The target is RimM, a ribosome maturation factor from Pseudomonadota; the sequence used here may cover just one domain. The binding site is a patch of strands and neighboring loops that mixes nonpolar, polar and charged side chains.

Target sequence: MKSAHKPVELGYISAVHGIKGWVKVHSWTKPMEAIFNYQPWLLEKDKKPVNIVDGRKQGKGLAALLPDYEDREQAARLVGQKIFCRREQLPATEKDEYYWSDLEGLEVRTTHGESLGRVERMMDTGANDVMVIRGDRERLVPFVQGQYVTRVDLEEKLIEVDWDPEF

Starting binder sequence: RLSDDEDVQTFYAYVEDEDGKLIELRILIVRVGENNYLFASSSSELSKEVEEKVIELIKYLAKIFKADRVFFFFRKDGLEVVILMKIRR

The predicted pose of the binder on its target:
Amino acid sequence: MKSAHKPVELGYISAVHGIKGWVKVHSWTKPMEAIFNYQPWLLEKDKKPVNIVDGRKQGKGLAALLPDYEDREQAARLVGQKIFCRREQLPATEKDEYYWSDLEGLEVRTTHGESLGRVERMMDTGANDVMVIRGDRERLVPFVQGQYVTRVDLEEKLIEVDWDPEF
Amino acid sequence: RLSDDEDVQTFYAYVEDEDGKLIELRILIVRVGENNYLFASSSSELSKEVEEKVIELIKYLAKIFKADRVFFFFRKDGLEVVILMKIRR
Repeated sequence: MKSAHKPVELGYISAVHGIKGWVKVHSWTKPMEAIFNYQPWLLEKDKKPVNIVDGRKQGKGLAALLPDYEDREQAARLVGQKIFCRREQLPATEKDEYYWSDLEGLEVRTTHGESLGRVERMMDTGANDVMVIRGDRERLVPFVQGQYVTRVDLEEKLIEVDWDPEF
Repeated sequence: RLSDDEDVQTFYAYVEDEDGKLIELRILIVRVGENNYLFASSSSELSKEVEEKVIELIKYLAKIFKADRVFFFFRKDGLEVVILMKIRR
């Protein structure tokens, strides 16, 4: 076991597609087709690596065929499973850029030392990303580096913010 | 993107500037848990006078949509600016 990194969630299997074992895939990646670039996939249930047989954009969604799933009945067993990859499969980010998966679970603390809780998830508002923070209550804090986010330390699993804890 | 317990409404609002030009605002109303949040953004730089008009409109919209907290993102002098407002209903 070389890496201690948490697997990165890429998407999930949303439905059966057709009768020949294909499934519909919902991707969190941007662009959504990039999920096919991060193989092998790790399925939620057993976390064993799997490379898909084929994958493609289908209309406004994605379809994939996994090995050993040859018909609709077999494919139905995949529905609802989350798809992960190892963190090492992701491309290196630019300086001061972060994957959302790297920010999830980090402690958020004000510049005065007050903990706001942990990042439960990231949210895209179109203008800025926003951290949804779970603590004593829910807080939404814009991920604006240099203004509200003063430090991100992935090794200490900490995000420091200039934020009024009462807001 | 969003979890199953979240609702998002998106629409646009417009404010007229000093020169009669319409400033477009993108408005998101987001419910997280039992709380409503309003996110507003502008792609245009705003004069101080227009900024004040926009803030008043946003406060009005927040009351209509019962959003207790407002985040207004815009650009000023090449910087991203966020105005935070806490609204009482």

Nothing here comes from experiment: all structures and effects on binding are computational predictions.

The minibinder has 89 residues, so every residue numbered above 100 belongs to the target. The binder meets the site mainly through its strands, which lie against the target's Met123, Thr125, Leu140, Pro142, Tyr148, Trp163 and Phe167. Each design is made from, and compared with, the best one so far, which we call the working design.

We begin with E80Q, on strand 5 of the binder, where Glu80 only grazes the target's Asn128, Val144 and Gln147. Predicted affinity is essentially unchanged, and the starting sequence remains the working design. Gln80 does form a hydrogen bond to Asn128, but that bond may do little more than replace bonds to water.

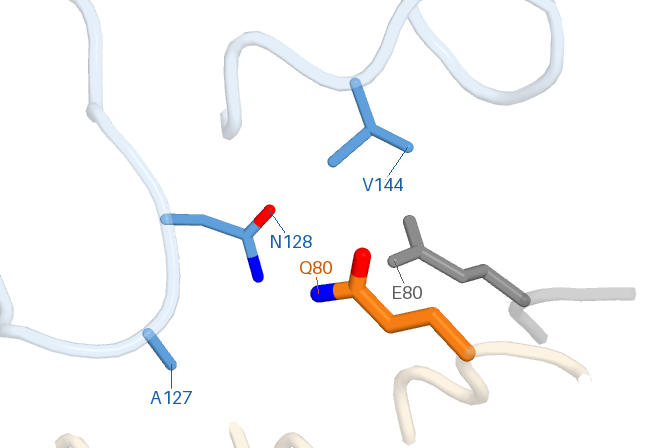
E80Q is shown near the target's Ala127, Asn128 and Val144, with the old side chain gray, the new one orange and target residues blue. Here and below, any dashes link polar atoms that lie close in one sampled model; the discussion ignores those that don't recur across predictions.

On strand 2, L28Y replaces a leucine that rests against the target's Thr125. The calculation has no real preference, so leucine stays. Tyr28 rests on the same threonine, while the binder's Arg26 loses its hydrogen bond to the Thr125 backbone. The larger side chain finds no new partner.

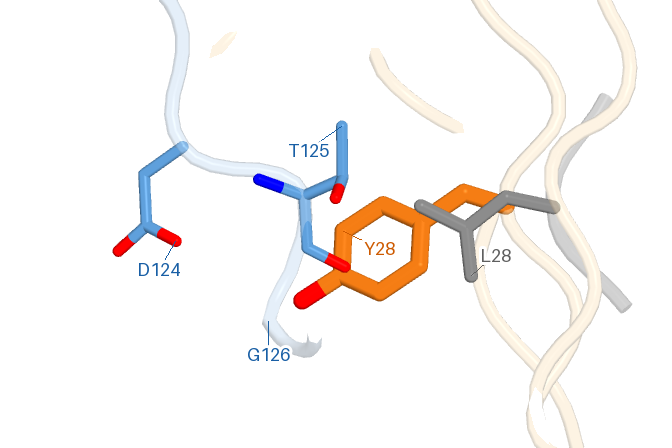
L28Y is shown beside the target's Asp124, Thr125 and Gly126.

K86D reverses a charge on strand 5, where Lys86 hydrogen-bonds to the backbone of the target's Glu166. The change is computed to be roughly neutral and is not kept. Asp86 gives up the bond and lies against Phe167, so either the bond is worth little or the new contact makes up for it.

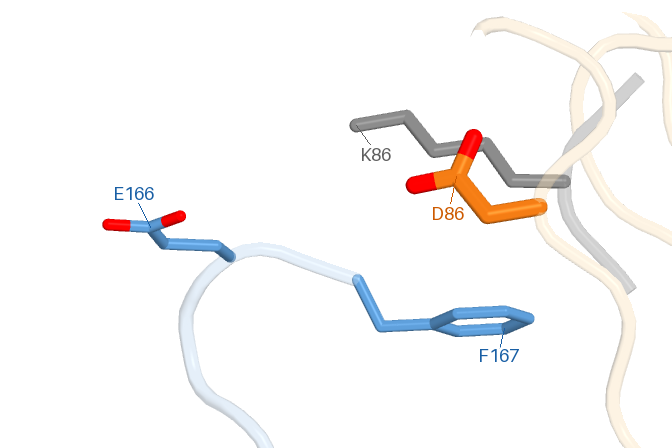
K86D appears with the target's Glu166 and Phe167.

The next design combines L2F, F39A and F71W. Leu2, in helix 1, has no lasting contact with the target. Phe39, on strand 3, covers Met123, Thr125, Val130 and Leu140, and Phe71, on strand 4, sits among Leu140, Pro142, Trp163 and Phe167. This design is expected to be a weaker binder and is dropped. It cannot be placed reliably on the target, so its contacts are unknown. Alanine may leave a hollow and tryptophan may crowd its neighbors, but the effects cannot be separated.

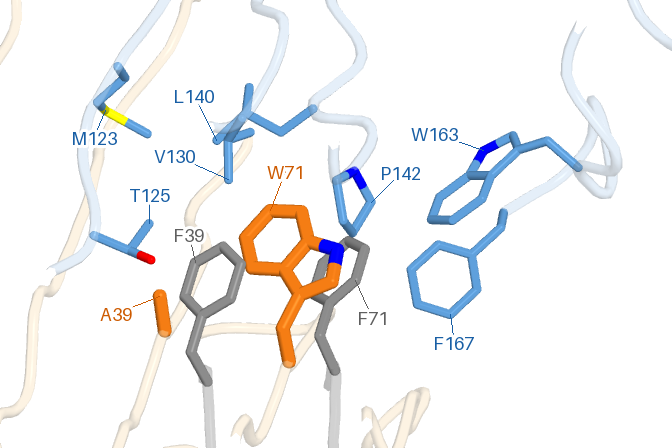
F71W and F39A are drawn with the target's Met123, Thr125, Val130, Leu140, Pro142, Trp163 and Phe167.

F71Y adds a hydroxyl to that same strand 4 ring, amid Leu140, Pro142, Trp163 and Phe167. The change is predicted to stabilize the complex and enters the working design. Tyr71 keeps those contacts and adds a hydrogen bond to the backbone of Leu140. Nearby, the binder's Asn35 gains a hydrogen bond to Glu138, and its Tyr37 settles against that glutamate. Tyrosine probably suits position 71 because it reaches a backbone polar group without sacrificing the ring's nonpolar fit.

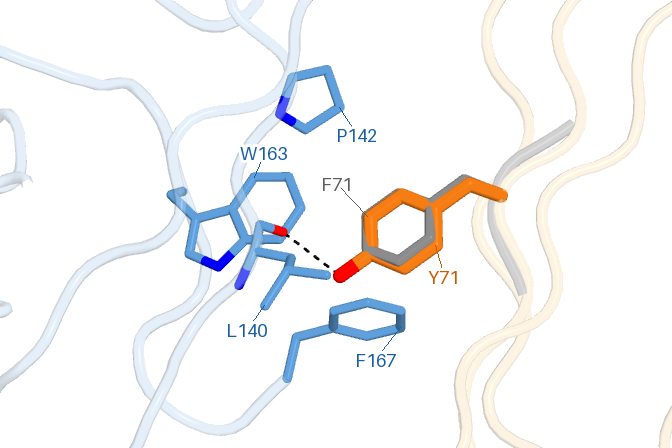
F71Y is shown among the target's Leu140, Pro142, Trp163 and Phe167.

Now consider E6N, Y37F and F39V together. Glu6, in helix 1, has no persistent partner in the working design. On strand 3, Tyr37 hydrogen-bonds to Glu138 and lies against it and Leu140, while Phe39 spans Met123, Thr125, Val130 and Leu140. The combination is disfavored by the calculation and is set aside. Asn6 touches Arg121, but Phe37 retains only Leu140 and Val39 only Thr125. Elsewhere in the binder, Val32 shifts from Leu140 to Val132, Phe73 reaches Val130, and Ser41 bonds to the Thr125 backbone as Arg26 lets go. Losing the hydroxyl at 37, the ring at 39, or both plausibly outweighs the new contacts.

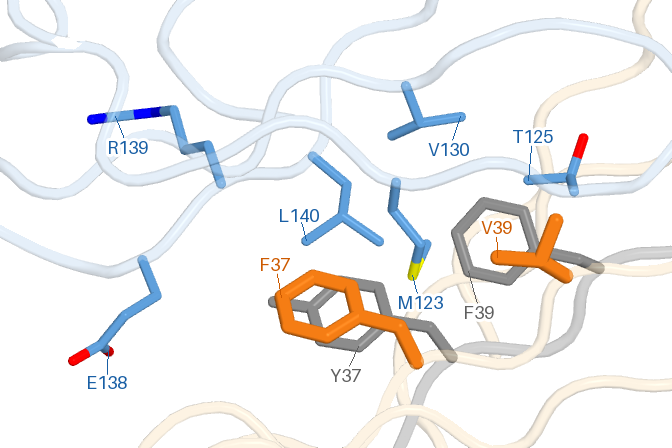
F39V and Y37F appear with target residues including Met123, Thr125, Val130, Glu138 and Leu140.

Another design pairs R26T with Y37M. Arg26, on strand 2, bonds to the Thr125 backbone, and Tyr37 engages Glu138 and Leu140. The pair is expected to reduce affinity, so neither change is kept. Thr26 makes no stable contact, Met37 touches only Leu140, and the binder's Asn35 loses its bond to Glu138. Methionine cannot donate a side-chain hydrogen bond to a carboxylate, a likely cost, although this design alone cannot assign the blame.

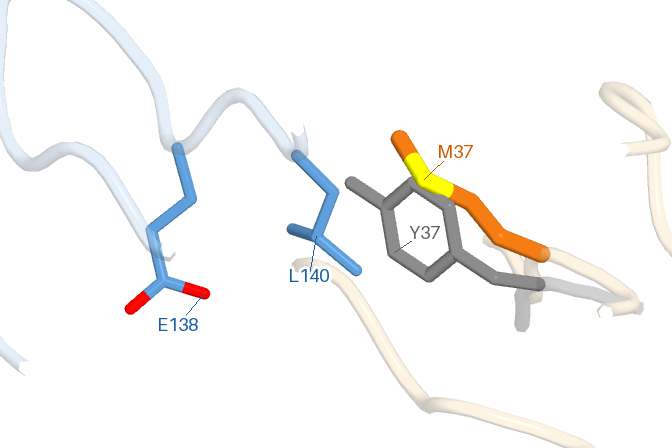
Y37M is drawn beside the target's Glu138 and Leu140.

F73Y and V82I alter strands 4 and 5. Phe73 lies against the target's Thr125, Ala127, Asn128 and Pro142, and Val82 against Tyr148. Computed binding is about the same, and the working design stands. Ile82 reaches Val144 as well as Tyr148, whereas Tyr73 keeps only Ala127 and Asn128, and the binder's Tyr37 no longer nestles against Glu138. A gain and a loss may be cancelling.

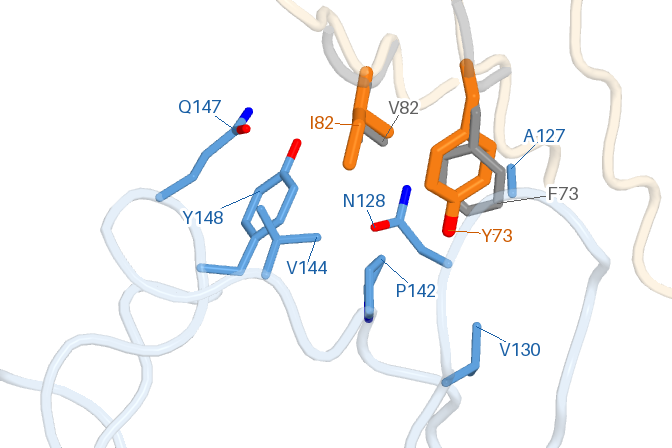
F73Y and V82I are shown with target residues including Ala127, Asn128, Pro142, Val144 and Tyr148.

L28A, Y37W and R69Q involve strands 2, 3 and 4. Leu28 rests on Thr125, Tyr37 bonds to Glu138 and touches Leu140, and Arg69 lies against Phe167, close to the similarly charged Arg137. The set is computed to be unfavorable and is not adopted. No dependable binding arrangement emerges, so there are no new contacts to read. Glutamine would remove a possible repulsion, but alanine offers less surface and tryptophan may be too bulky; any of the three could be responsible.

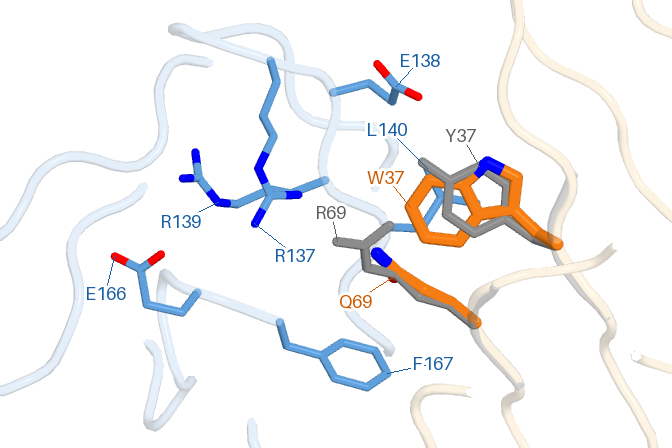
Y37W and R69Q are shown with the variant laid onto the earlier design's pose, near target residues including Arg137, Glu138, Leu140 and Phe167.

V82I is then made alone, enlarging the strand 5 valine that touches Tyr148. It is favored by the calculation and is carried forward. Ile82 has the same partner, so the contacts offer no clear explanation, though an extra carbon may fit more snugly against the ring. Comparison with the earlier pairing suggests that F73Y offsets this benefit.

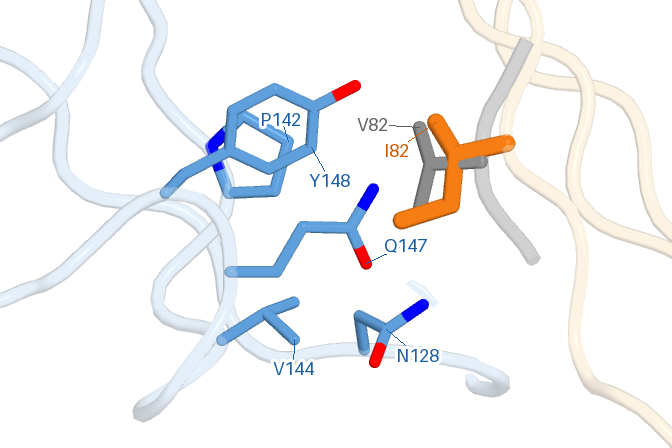
V82I appears with the target's Asn128, Pro142, Val144, Gln147 and Tyr148.

V8E, K21N and K76R fall on strands 1, 2 and 4, at positions with no sustained contact with the target. The result is expected to be a stronger binder and becomes the working design. The new residues make no sustained contact either, so the interface does not explain the gain. An effect on the binder's fold or overall charge is possible, and no single change can be credited.

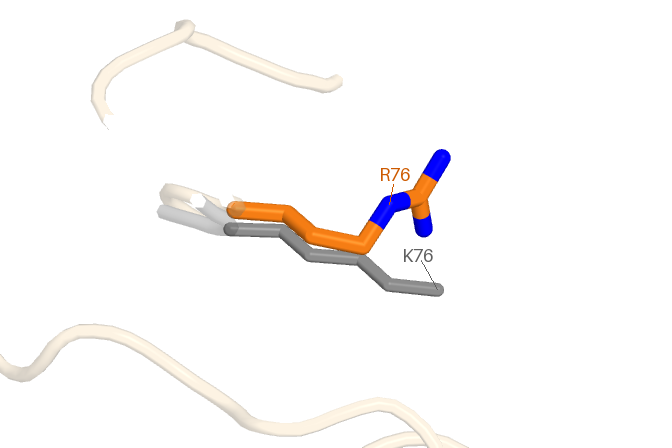
K76R is shown with no target residue near enough to draw.

R26T by itself removes the strand 2 arginine that bonds to the Thr125 backbone. The calculation is largely indifferent, and arginine is retained. Thr26 has no regular partner on the target, so the bond appears dispensable. This points to Y37M as the costlier part of the earlier pair, although the working design has changed since then.

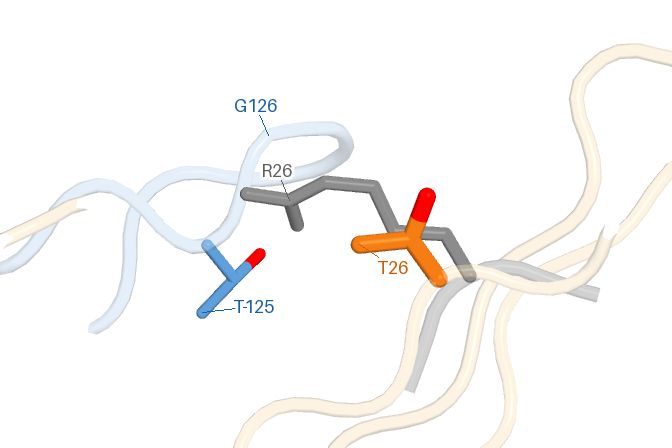
R26T is drawn near the target's Thr125 and Gly126.

Next come V30A and I58L. Val30, on strand 2, leans on the target's Met123, while Ile58, in helix 2, has no consistent target contact. Together the changes are expected to enhance affinity, and both are adopted. Ala30 only brushes Met123, Leu58 stays off the interface, and the binder's Phe39 loses touch with Val130. Reduced contact does not account for the result; either change might subtly adjust how the binder packs or sits.

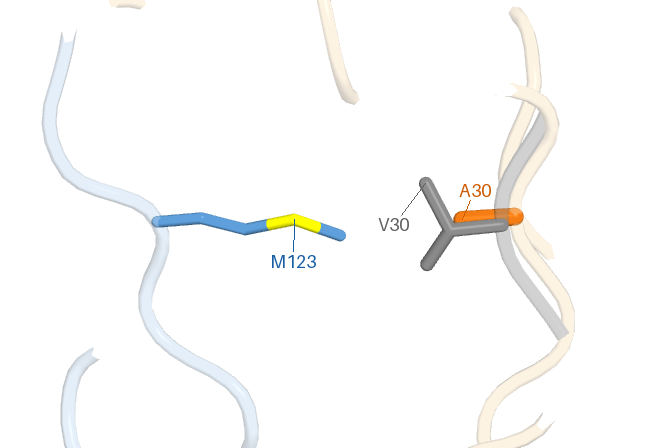
V30A is shown next to the target's Met123.

Y37R puts a positive charge on strand 3, in place of the tyrosine that bonds to Glu138 and lies against it and Leu140. The change is predicted to destabilize the complex severely and is discarded. Arg37 touches Leu140 but forms no salt bridge with Glu138. The binder's Tyr71 also loses contact with Trp163, though Phe39 regains Val130. Opposite charges do not guarantee pairing: this spot seems to suit the particular size of tyrosine and the placement of its hydroxyl.

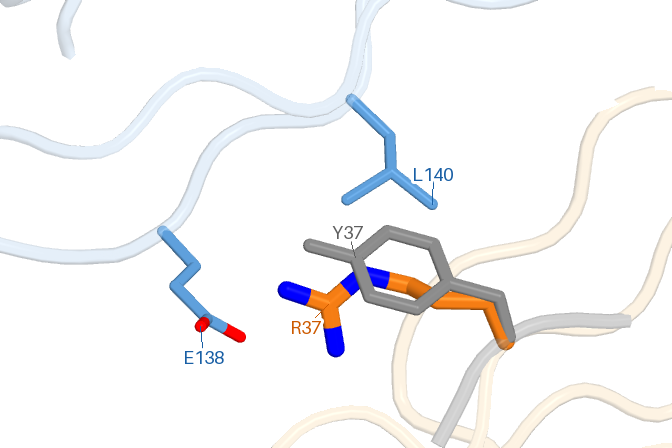
Y37R is drawn with the old binder laid onto the new pose, beside the target's Glu138 and Leu140.

E80Q returns in the current working design, where Glu80, on strand 5, makes only glancing contact with Asn128. Predicted affinity again hardly moves, and glutamate stays. Gln80 forms the same hydrogen bond to Asn128 as before, which suggests that this polar contact adds little in either setting.

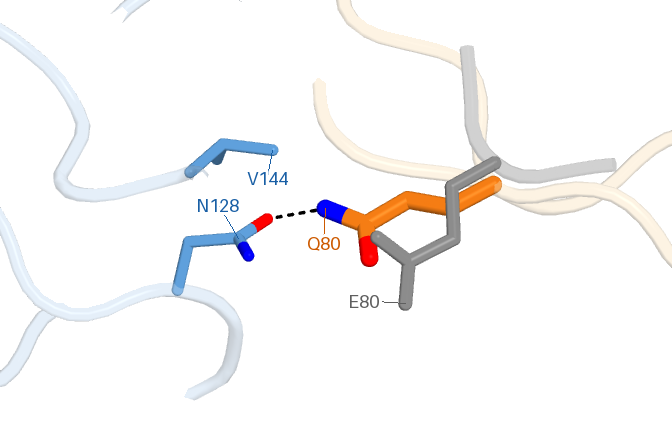
E80Q appears with the target's Asn128 and Val144.

The best design overall carries V8E, K21N, V30A, I58L, F71Y, K76R and V82I. It is expected to be a far stronger binder than the starting design, and its interface is predicted with confidence.

Final binder sequence: RLSDDEDEQTFYAYVEDEDGNLIELRILIARVGENNYLFASSSSELSKEVEEKVIELLKYLAKIFKADRVYFFFRRDGLEVIILMKIRR

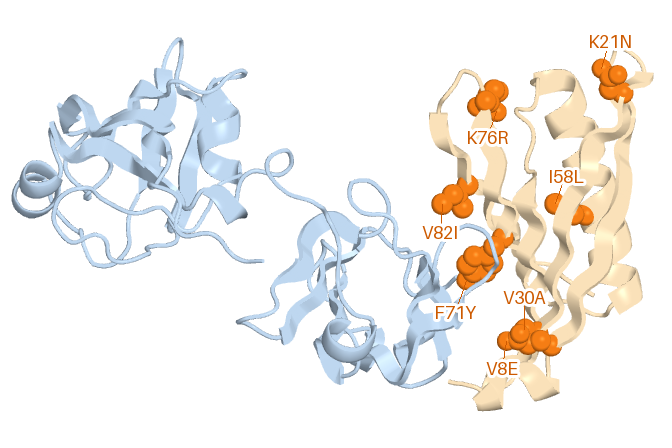
The whole final complex is shown with the target pale blue, the binder pale orange and the side chains that differ from the start as orange spheres.

Against RimM, the predictions favor aromatic and other nonpolar side chains on the binder's strands, with a few well-placed hydrogen bonds. Tyrosine is preferred at 71, where it lies among Leu140, Pro142, Trp163 and Phe167 and bonds to the Leu140 backbone, and at 37, where it joins Asn35 in bonding to Glu138. Isoleucine is preferred to valine at 82, against Tyr148. Phe39 covers Met123, Thr125 and Leu140, Phe73 meets Ala127, Asn128 and Pro142, and Leu84, never varied, touches Tyr148, Trp163 and Phe167.

The predictions argue against replacing Tyr37, above all with arginine. Designs that shrink Phe39 or put tryptophan at 71 are also disfavored, though those changes are seen only in combinations. The polar contacts at 26, 80 and 86 seem to matter little, while changes away from the interface can help for reasons the contacts do not reveal.